The target was a DUF2147 domain-containing protein from a Lentisphaerota bacterium. Its binding site lay across several strands and their adjoining loops, and the binder was an antibody Fv.

Target sequence: MMVLLAVAFGALPVWAGPKWKNLGDFTADGQAKEIAVGREISEIAIDVKEGSVIINTLWVREGAAKTEYTVGKRMNKGDATHFIKLGGKRMVTGFRISDGARGRYRVSVK

Starting Fv: VH: EVQLQQSGTVLARPGTSVKMSCKASGYTSKLDLTHWVKQRPGQGLEWIGSIVPSFGLTNYKQKFKGKAKLTAVTSASTAYMEVNSLTNEDSAVYYCTRGWIFSGMEYWGQGTLVTVSA VL: DIQMTQTTSSLSASLGDRVTIGCRASQDIKNELNWYQQKPDGAVRLLIYYNSKLHSGVPSRFSGSGSGTHFSLTISNLEQEDIGTYFCHQDYSTSWTFGSGTKLEIK

In silico complex, binder last:
């Protein structure tokens, strides 16, 4: 019965690294973006979807504890994704992002 | 609307411990923090610490580390604070509060009065 | 710890007045400042968070302004229910602190 071998290979677990989770798209209108997370993450990605954005700071909260990441950078559509590494897995409750320049960007985590 | 119901007045002797409770009713989020705030008679407000009940993640003001212990039972929607080694300086009203991390302390309990006397 | 200073400990005003309560932080806290009212019976409520955002159910006669190290709460058209003690609060750092409070009385 050859079906068992094909099913076994098709059914085997595939070990994959952490996948990026999209947390949403935002307009960089200068209003602080307050983003719920509620999970362990190790990295944040910011990718410009339209026009131009400035990302000033990103504040990571682990409950009441806060860590500031200064980005201080103008980014345009077509630029490389900006990554922030957190130095290992951390239980992040949320971020606050300070932005500008009216473009649109996507925030993802893994 | 969230309502926070705190446990009743405690009369305690120096050197003992007290454990007080804060039960939430109404809608709450797993990302909400529960905060504890101390107010001595005629004084202002002092933050003790916070817990994220869903994850058991705690943060304490330095002076309260080892003095206060925050816990929570999520299935009962109840947070707890234990204050040990009581002295007269621990006589206060203790508030629990709840809120999303970016929205301040949105909801406040009625307070628990603790009186420590010989 | 970040010190929060409310220089005015008490003030008296009449119904309908515009009242401004100040708060100063010992370092730049951006806009991460909140305002609370404590009624005479001890009940506390959030008024303003993130410097200027009005909490749900709070009348629009309350407003917050400032940034960095200097902040103000303004109450326009003062009403009897506005009596109590007003506290500023910073959640900028990991160690949260309140101002000492400003007691508001209606004469």

Binder residues carry a VH or VL prefix and are numbered sequentially along each chain; unprefixed residues belong to the target. The site comprised E34, A36 to G38, W59 to K66, E68, M91 and T93 to R96. All structures and binding outcomes were computed, and none was measured.

## Step 1

The VH F55->L + VH I101->Q + VH S103->R variant was predicted to gain affinity over the starting design. In CDR-H3, VH I101 had only grazed R61 and T93. Glutamine packed against both and hydrogen-bonded to R61, T93 and the G94 backbone. VH R103 formed a salt bridge with E34 where serine had made no steady contact, while VH L55 in CDR-H2 kept M91 but lost G38. The new polar contacts plausibly drove the gain, although no substitution was isolated. All three entered the running best.

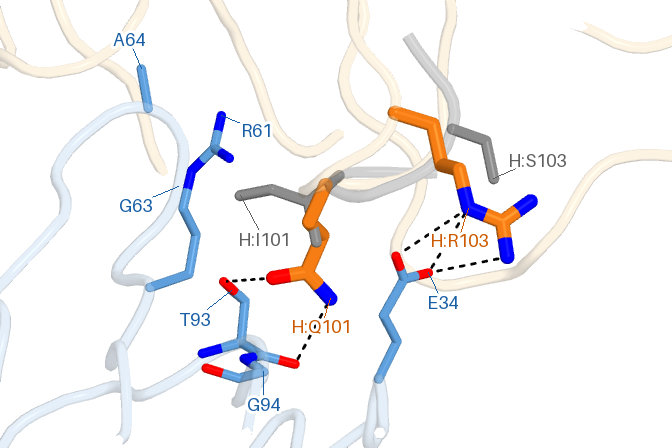
VH I101->Q + VH S103->R, with old side chains in gray, new ones in orange, and target residues including E34, R61, T93 and G94 in blue. Each close-up shows one of several predicted models, with close polar atoms joined by dashes; the text counts only contacts that most of the models share.

## Step 2

Taken on its own, VH F102->G appeared to disfavor binding in the prediction and was dropped. The phenylalanine had lain against E34, R61, K66, G94, F95 and R96. Glycine offered only a backbone hydrogen bond to R96, and the neighboring VH W100 and VH Q101 lost hydrogen bonds, suggesting that the ring both filled the site and steadied the loop.

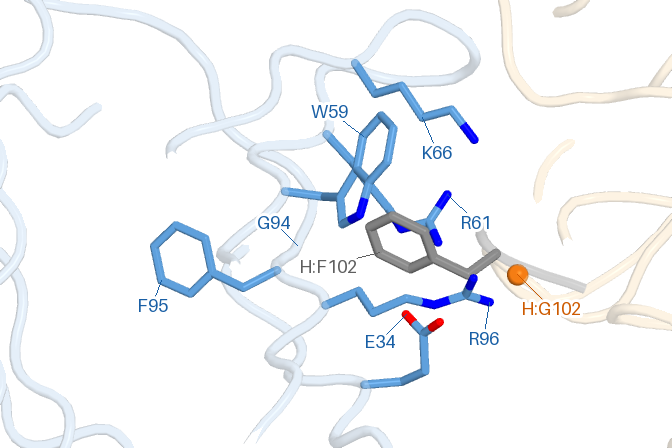
VH F102->G beside E34, R61, K66, F95 and R96.

## Step 3

Under VH L55->G + VH F102->P, modelled binding was far worse, and neither was kept. VH G55 no longer reached M91, and VH P102 retained only E34 and R61 of the ring's partners. Proline may also have distorted CDR-H3, since hydrogen bonds from VH W100 and VH Q101 again disappeared.

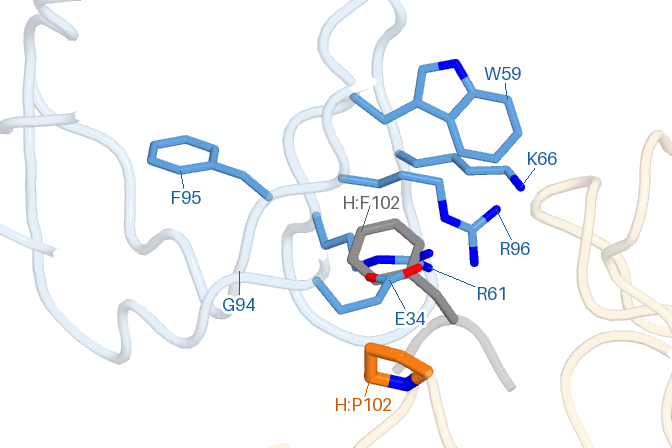
VH F102->P with E34, R61, F95 and R96.

## Step 4

The VH W100->P + VL D91->S + VL W96->T variant showed a large predicted loss of affinity and was discarded. VH W100 had hydrogen-bonded to E34 and rested on A36, and proline did neither. In CDR-L3, VL S91 kept a backbone hydrogen bond to K66 but lacked the charge for the salt bridge, and the smaller VL T96 lost A64. The cost could not be divided among these losses.

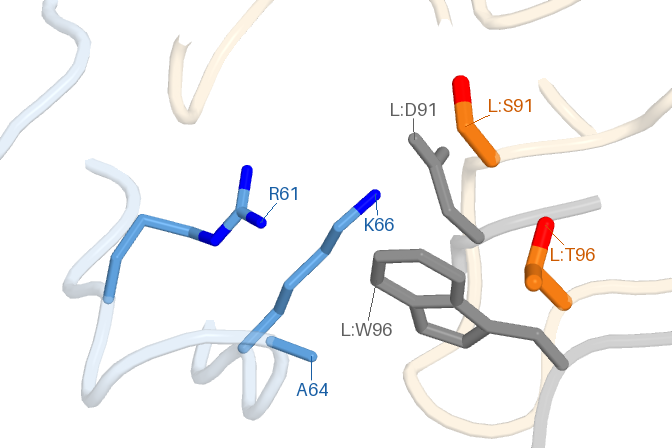
VL D91->S + VL W96->T near R61, A64 and K66.

## Step 5

Taken together, VH W100->I + VH F102->T were predicted to disfavor binding strongly, leaving the running best unchanged. VH I100 made no lasting contact, VH T102 touched only E34, and the salt bridge from VH R103 to E34 was lost. Small branched side chains seemed unable to cover the surface that the two rings had occupied.

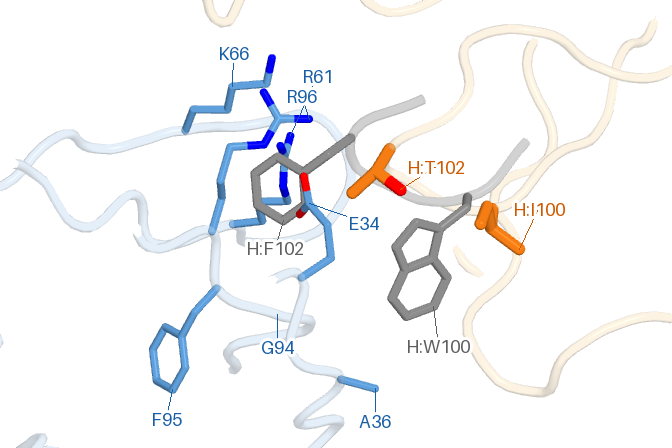
VH W100->I + VH F102->T with E34, A36, R61 and R96.

## Step 6

Under VH L33->Y, computed binding was worse, so leucine stayed. This CDR-H1 leucine had packed against the loop residues G63 and A64. Tyrosine left A64 but reached R61 and hydrogen-bonded to T93 and the G63 backbone. Elsewhere, VH L57 lost E62 and VH W100 lost its bond to E34. The larger ring may have displaced its neighbors, though the contacts did not clearly explain the result.

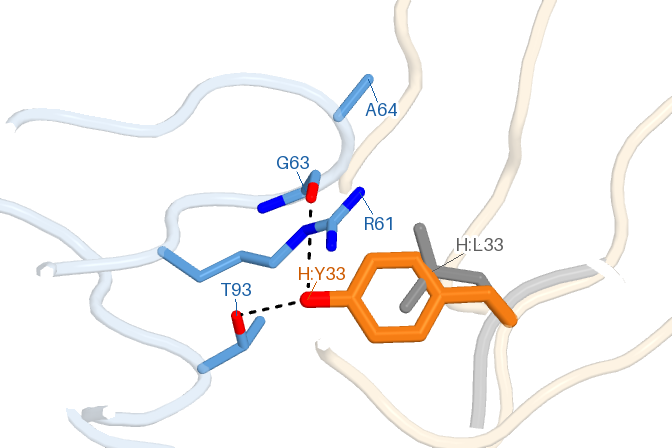
VH L33->Y beside R61, G63, A64 and T93.

## Step 7

The VH F102->L variant was predicted to lose much of its affinity and was not retained. Leucine still met E34, R61 and R96, but not K66, G94 or F95. Hydrophobicity alone therefore seemed insufficient, and a flat aromatic face probably suited the surrounding arginine and lysine side chains better. The contacts did not show why leucine fared worse than glycine.

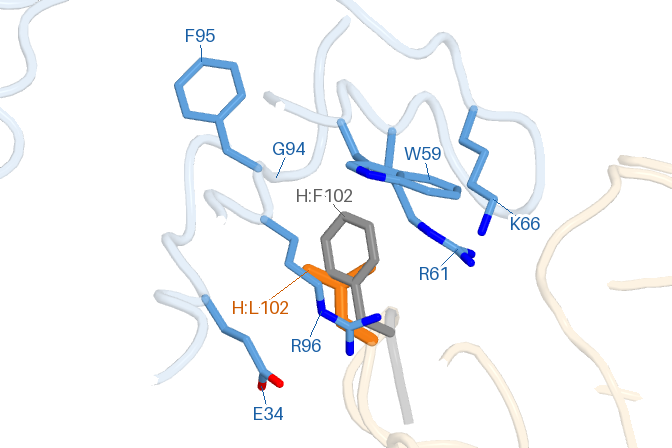
VH F102->L among E34, R61, K66, G94, F95 and R96.

## Step 8

On its own, VL Y92->H appeared to weaken modelled binding and was set aside. Tyrosine had packed against W59, whereas histidine made only a backbone hydrogen bond to K66. The adjacent VL D91 also lost its salt bridge to K66, so either loss could have been responsible.

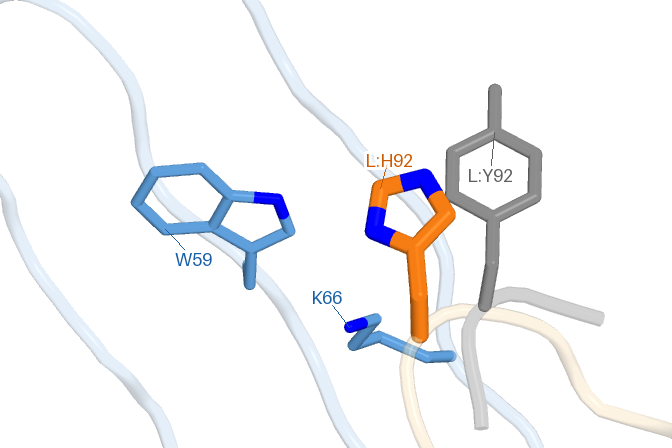
VL Y92->H with W59 and K66.

## Step 9

Under VL E32->P + VL Y50->I + VL D91->S, predicted binding was far worse, and the running best stood. VL E32 in CDR-L1 had formed salt bridges with K66 and R96, VL Y50 in CDR-L2 had lain against R96, and VL D91 had paired with K66. The variant could not be placed reliably on the target, so its contacts were unknown. Removing two acids opposite a basic patch was a plausible cause.

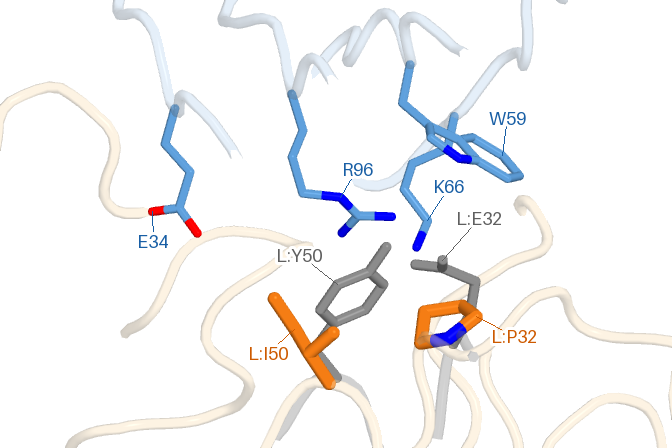
VL E32->P + VL Y50->I, laid onto the earlier design's pose, near E34, W59, K66 and R96.

## Step 10

The VH F102->W variant gained predicted affinity and became the running best. Tryptophan kept the phenylalanine's partners except G94, extended to W59 and hydrogen-bonded to the F95 backbone. VH W47 and VL W96 also made new contacts with A64. The indole, with its broader face and a hydrogen-bond donor, probably matched this aromatic and cationic surface more fully.

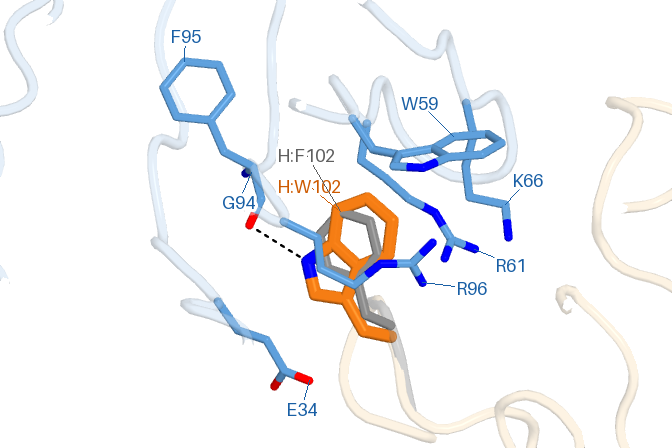
VH F102->W among E34, W59, R61, K66, F95 and R96.

## Step 11

Taken on its own, VH N59->S appeared roughly binding-neutral in the prediction and was not adopted. The CDR-H2 asparagine had packed against A64 and hydrogen-bonded to its backbone. The shorter serine merely brushed E62 and A64, and VH L57 lost E62, implying that these contacts contributed little.

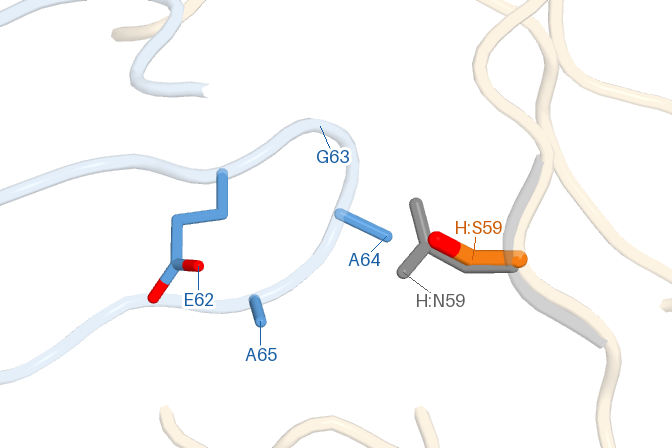
VH N59->S beside E62, G63, A64 and A65.

## Step 12

Under VL D91->G, binding was computed to be worse, and aspartate was retained. Glycine preserved the backbone hydrogen bond to K66 but not the salt bridge, which pointed to the value of the negative charge. The bond from VH W102 to F95 and the salt bridge from VL K30 to E68 were also lost.

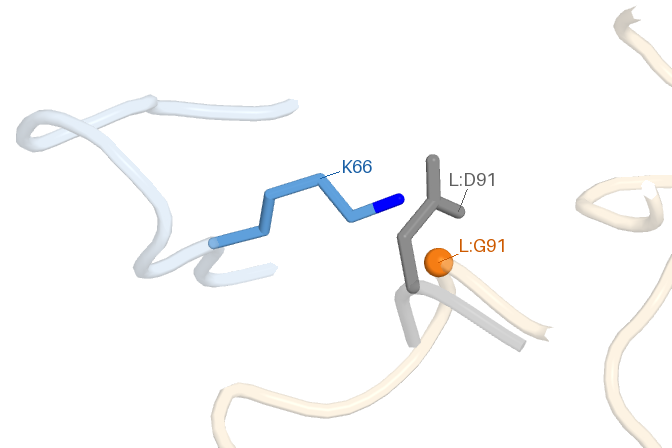
VL D91->G next to K66.

## Step 13

The VH S50->F variant suffered a large loss of predicted affinity and was discarded. This CDR-H2 serine had made only marginal contact with A64, and the variant had no dependable pose. A phenyl ring may not have fitted so close to the target loop: a residue with little contact can still need to be small.

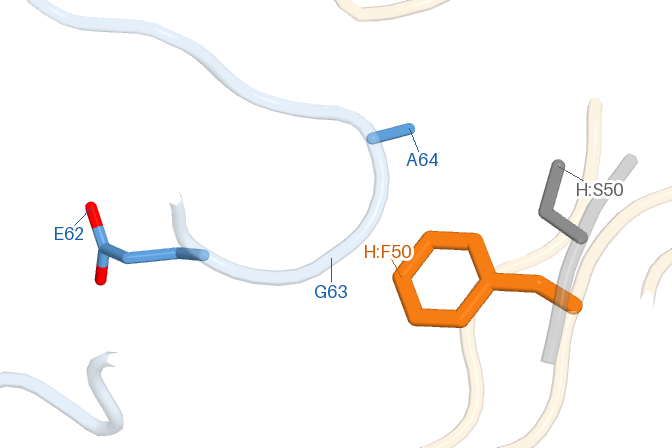
VH S50->F near E62, G63 and A64.

## Step 14

As a pair, VH L55->I + VH L57->Y appeared to leave modelled binding about the same and were not carried forward. Isoleucine met M91 as leucine had, while VH Y57 kept E62 and added G63 and M91. Extra packing in this part of CDR-H2 seemed to bring little benefit.

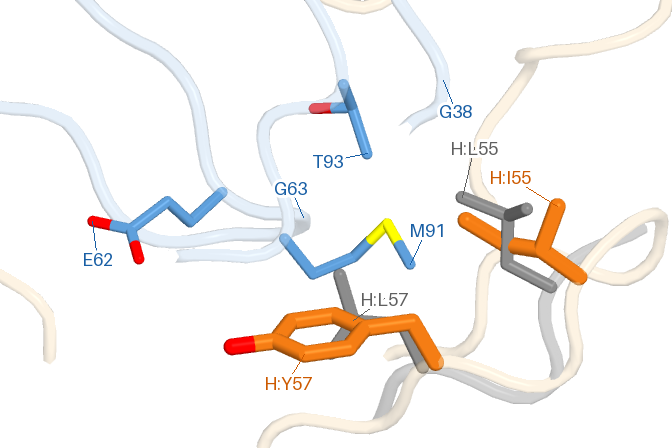
VH L55->I + VH L57->Y with G38, E62, G63 and M91.

## Step 15

Under VH L33->N, predicted binding was far worse, so leucine again stayed. Asparagine kept G63 but lost A64, while VH W100 lost its bond to E34 and VL K30 its salt bridge to E68. Together with step 6, this suggested that a medium-sized nonpolar side chain best suited the target loop.

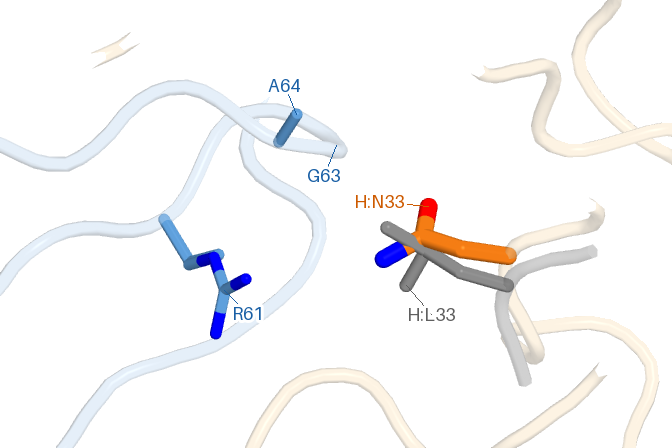
VH L33->N beside R61, G63 and A64.

## Step 16

The VH L55->F + VH W102->F + VL Y92->P variant was predicted to lose affinity and was dropped. VH F55 regained G38, but VH F102 lacked tryptophan's contacts with E34 and K66 and its hydrogen bond to F95. VL P92 lost W59, and VL T94 came away from A65. The result agreed with steps 8 and 10, although no single cause was isolated.

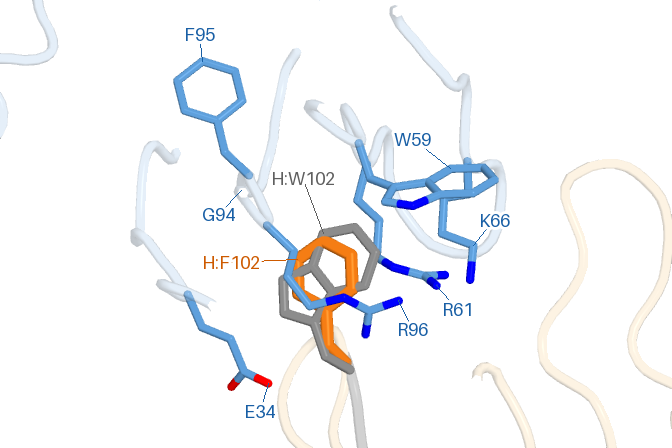
VH W102->F with E34, W59, R61, K66, F95 and R96.

## Step 17

Taken together, VH W100->S + VL Y92->K appeared to favor binding in the prediction, and both joined the running best. VH S100 gave up tryptophan's contacts with E34 and A36. VL K92 packed against W59 as tyrosine had, possibly adding a cation–π attraction. VH L33 lost A64 and VH L57 lost E62, so the contacts did not explain the gain, and neither substitution could be credited alone.

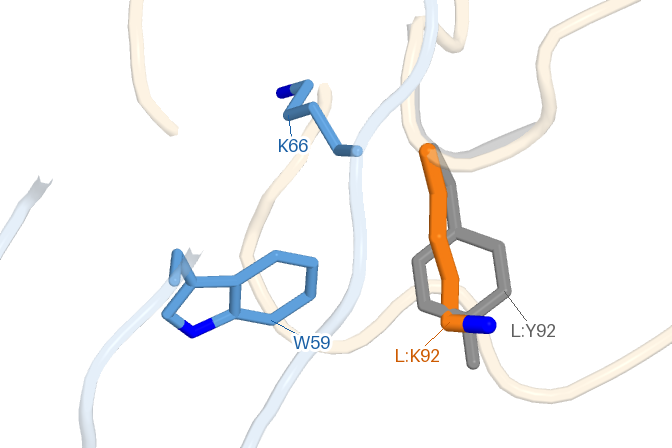
VL Y92->K beside W59 and K66.

## The overall best design

The step 17 design was the best overall, with a confidently modelled interface and far better predicted binding than the start. It carried VH F55->L + VH W100->S + VH I101->Q + VH F102->W + VH S103->R + VL Y92->K.

Final Fv: VH: EVQLQQSGTVLARPGTSVKMSCKASGYTSKLDLTHWVKQRPGQGLEWIGSIVPSLGLTNYKQKFKGKAKLTAVTSASTAYMEVNSLTNEDSAVYYCTRGSQWRGMEYWGQGTLVTVSA VL: DIQMTQTTSSLSASLGDRVTIGCRASQDIKNELNWYQQKPDGAVRLLIYYNSKLHSGVPSRFSGSGSGTHFSLTISNLEQEDIGTYFCHQDKSTSWTFGSGTKLEIK

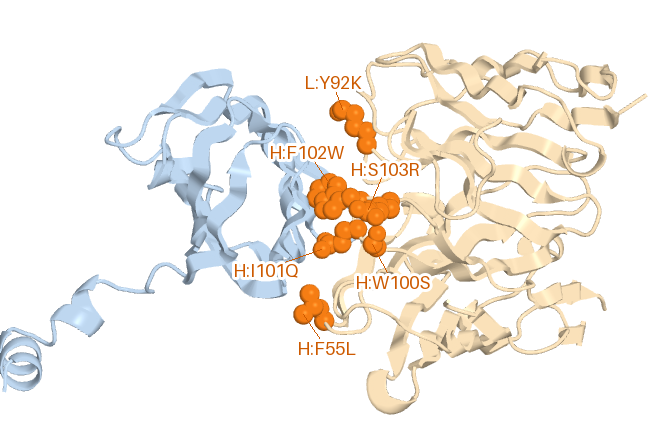
The whole final complex, with the target in pale blue, the binder in pale orange and side chains that differ from the start as orange spheres.

## What the predictions favored

The clearest preference was for a large aromatic side chain at VH 102, ideally tryptophan, set among W59, R61, K66, F95 and R96. The predictions also favored leucine at VH 33 against G63, a small residue at VH 50 and an acid at VL 91 facing K66. Less directly, they supported VH Q101 bonding to T93 and G94, VH R103 pairing with E34, VL E32 and VL Y50 facing the basic patch, and a VL 92 side chain that packed against W59.

VH 55, VH 57 and VH 59 tolerated some change, and VH 100 did not need tryptophan when serine was accompanied by VL K92. The changes to avoid were nonaromatic residues at VH 102, bulk at VH 50, polar or oversized replacements at VH 33, and removal of the negative charge opposite K66.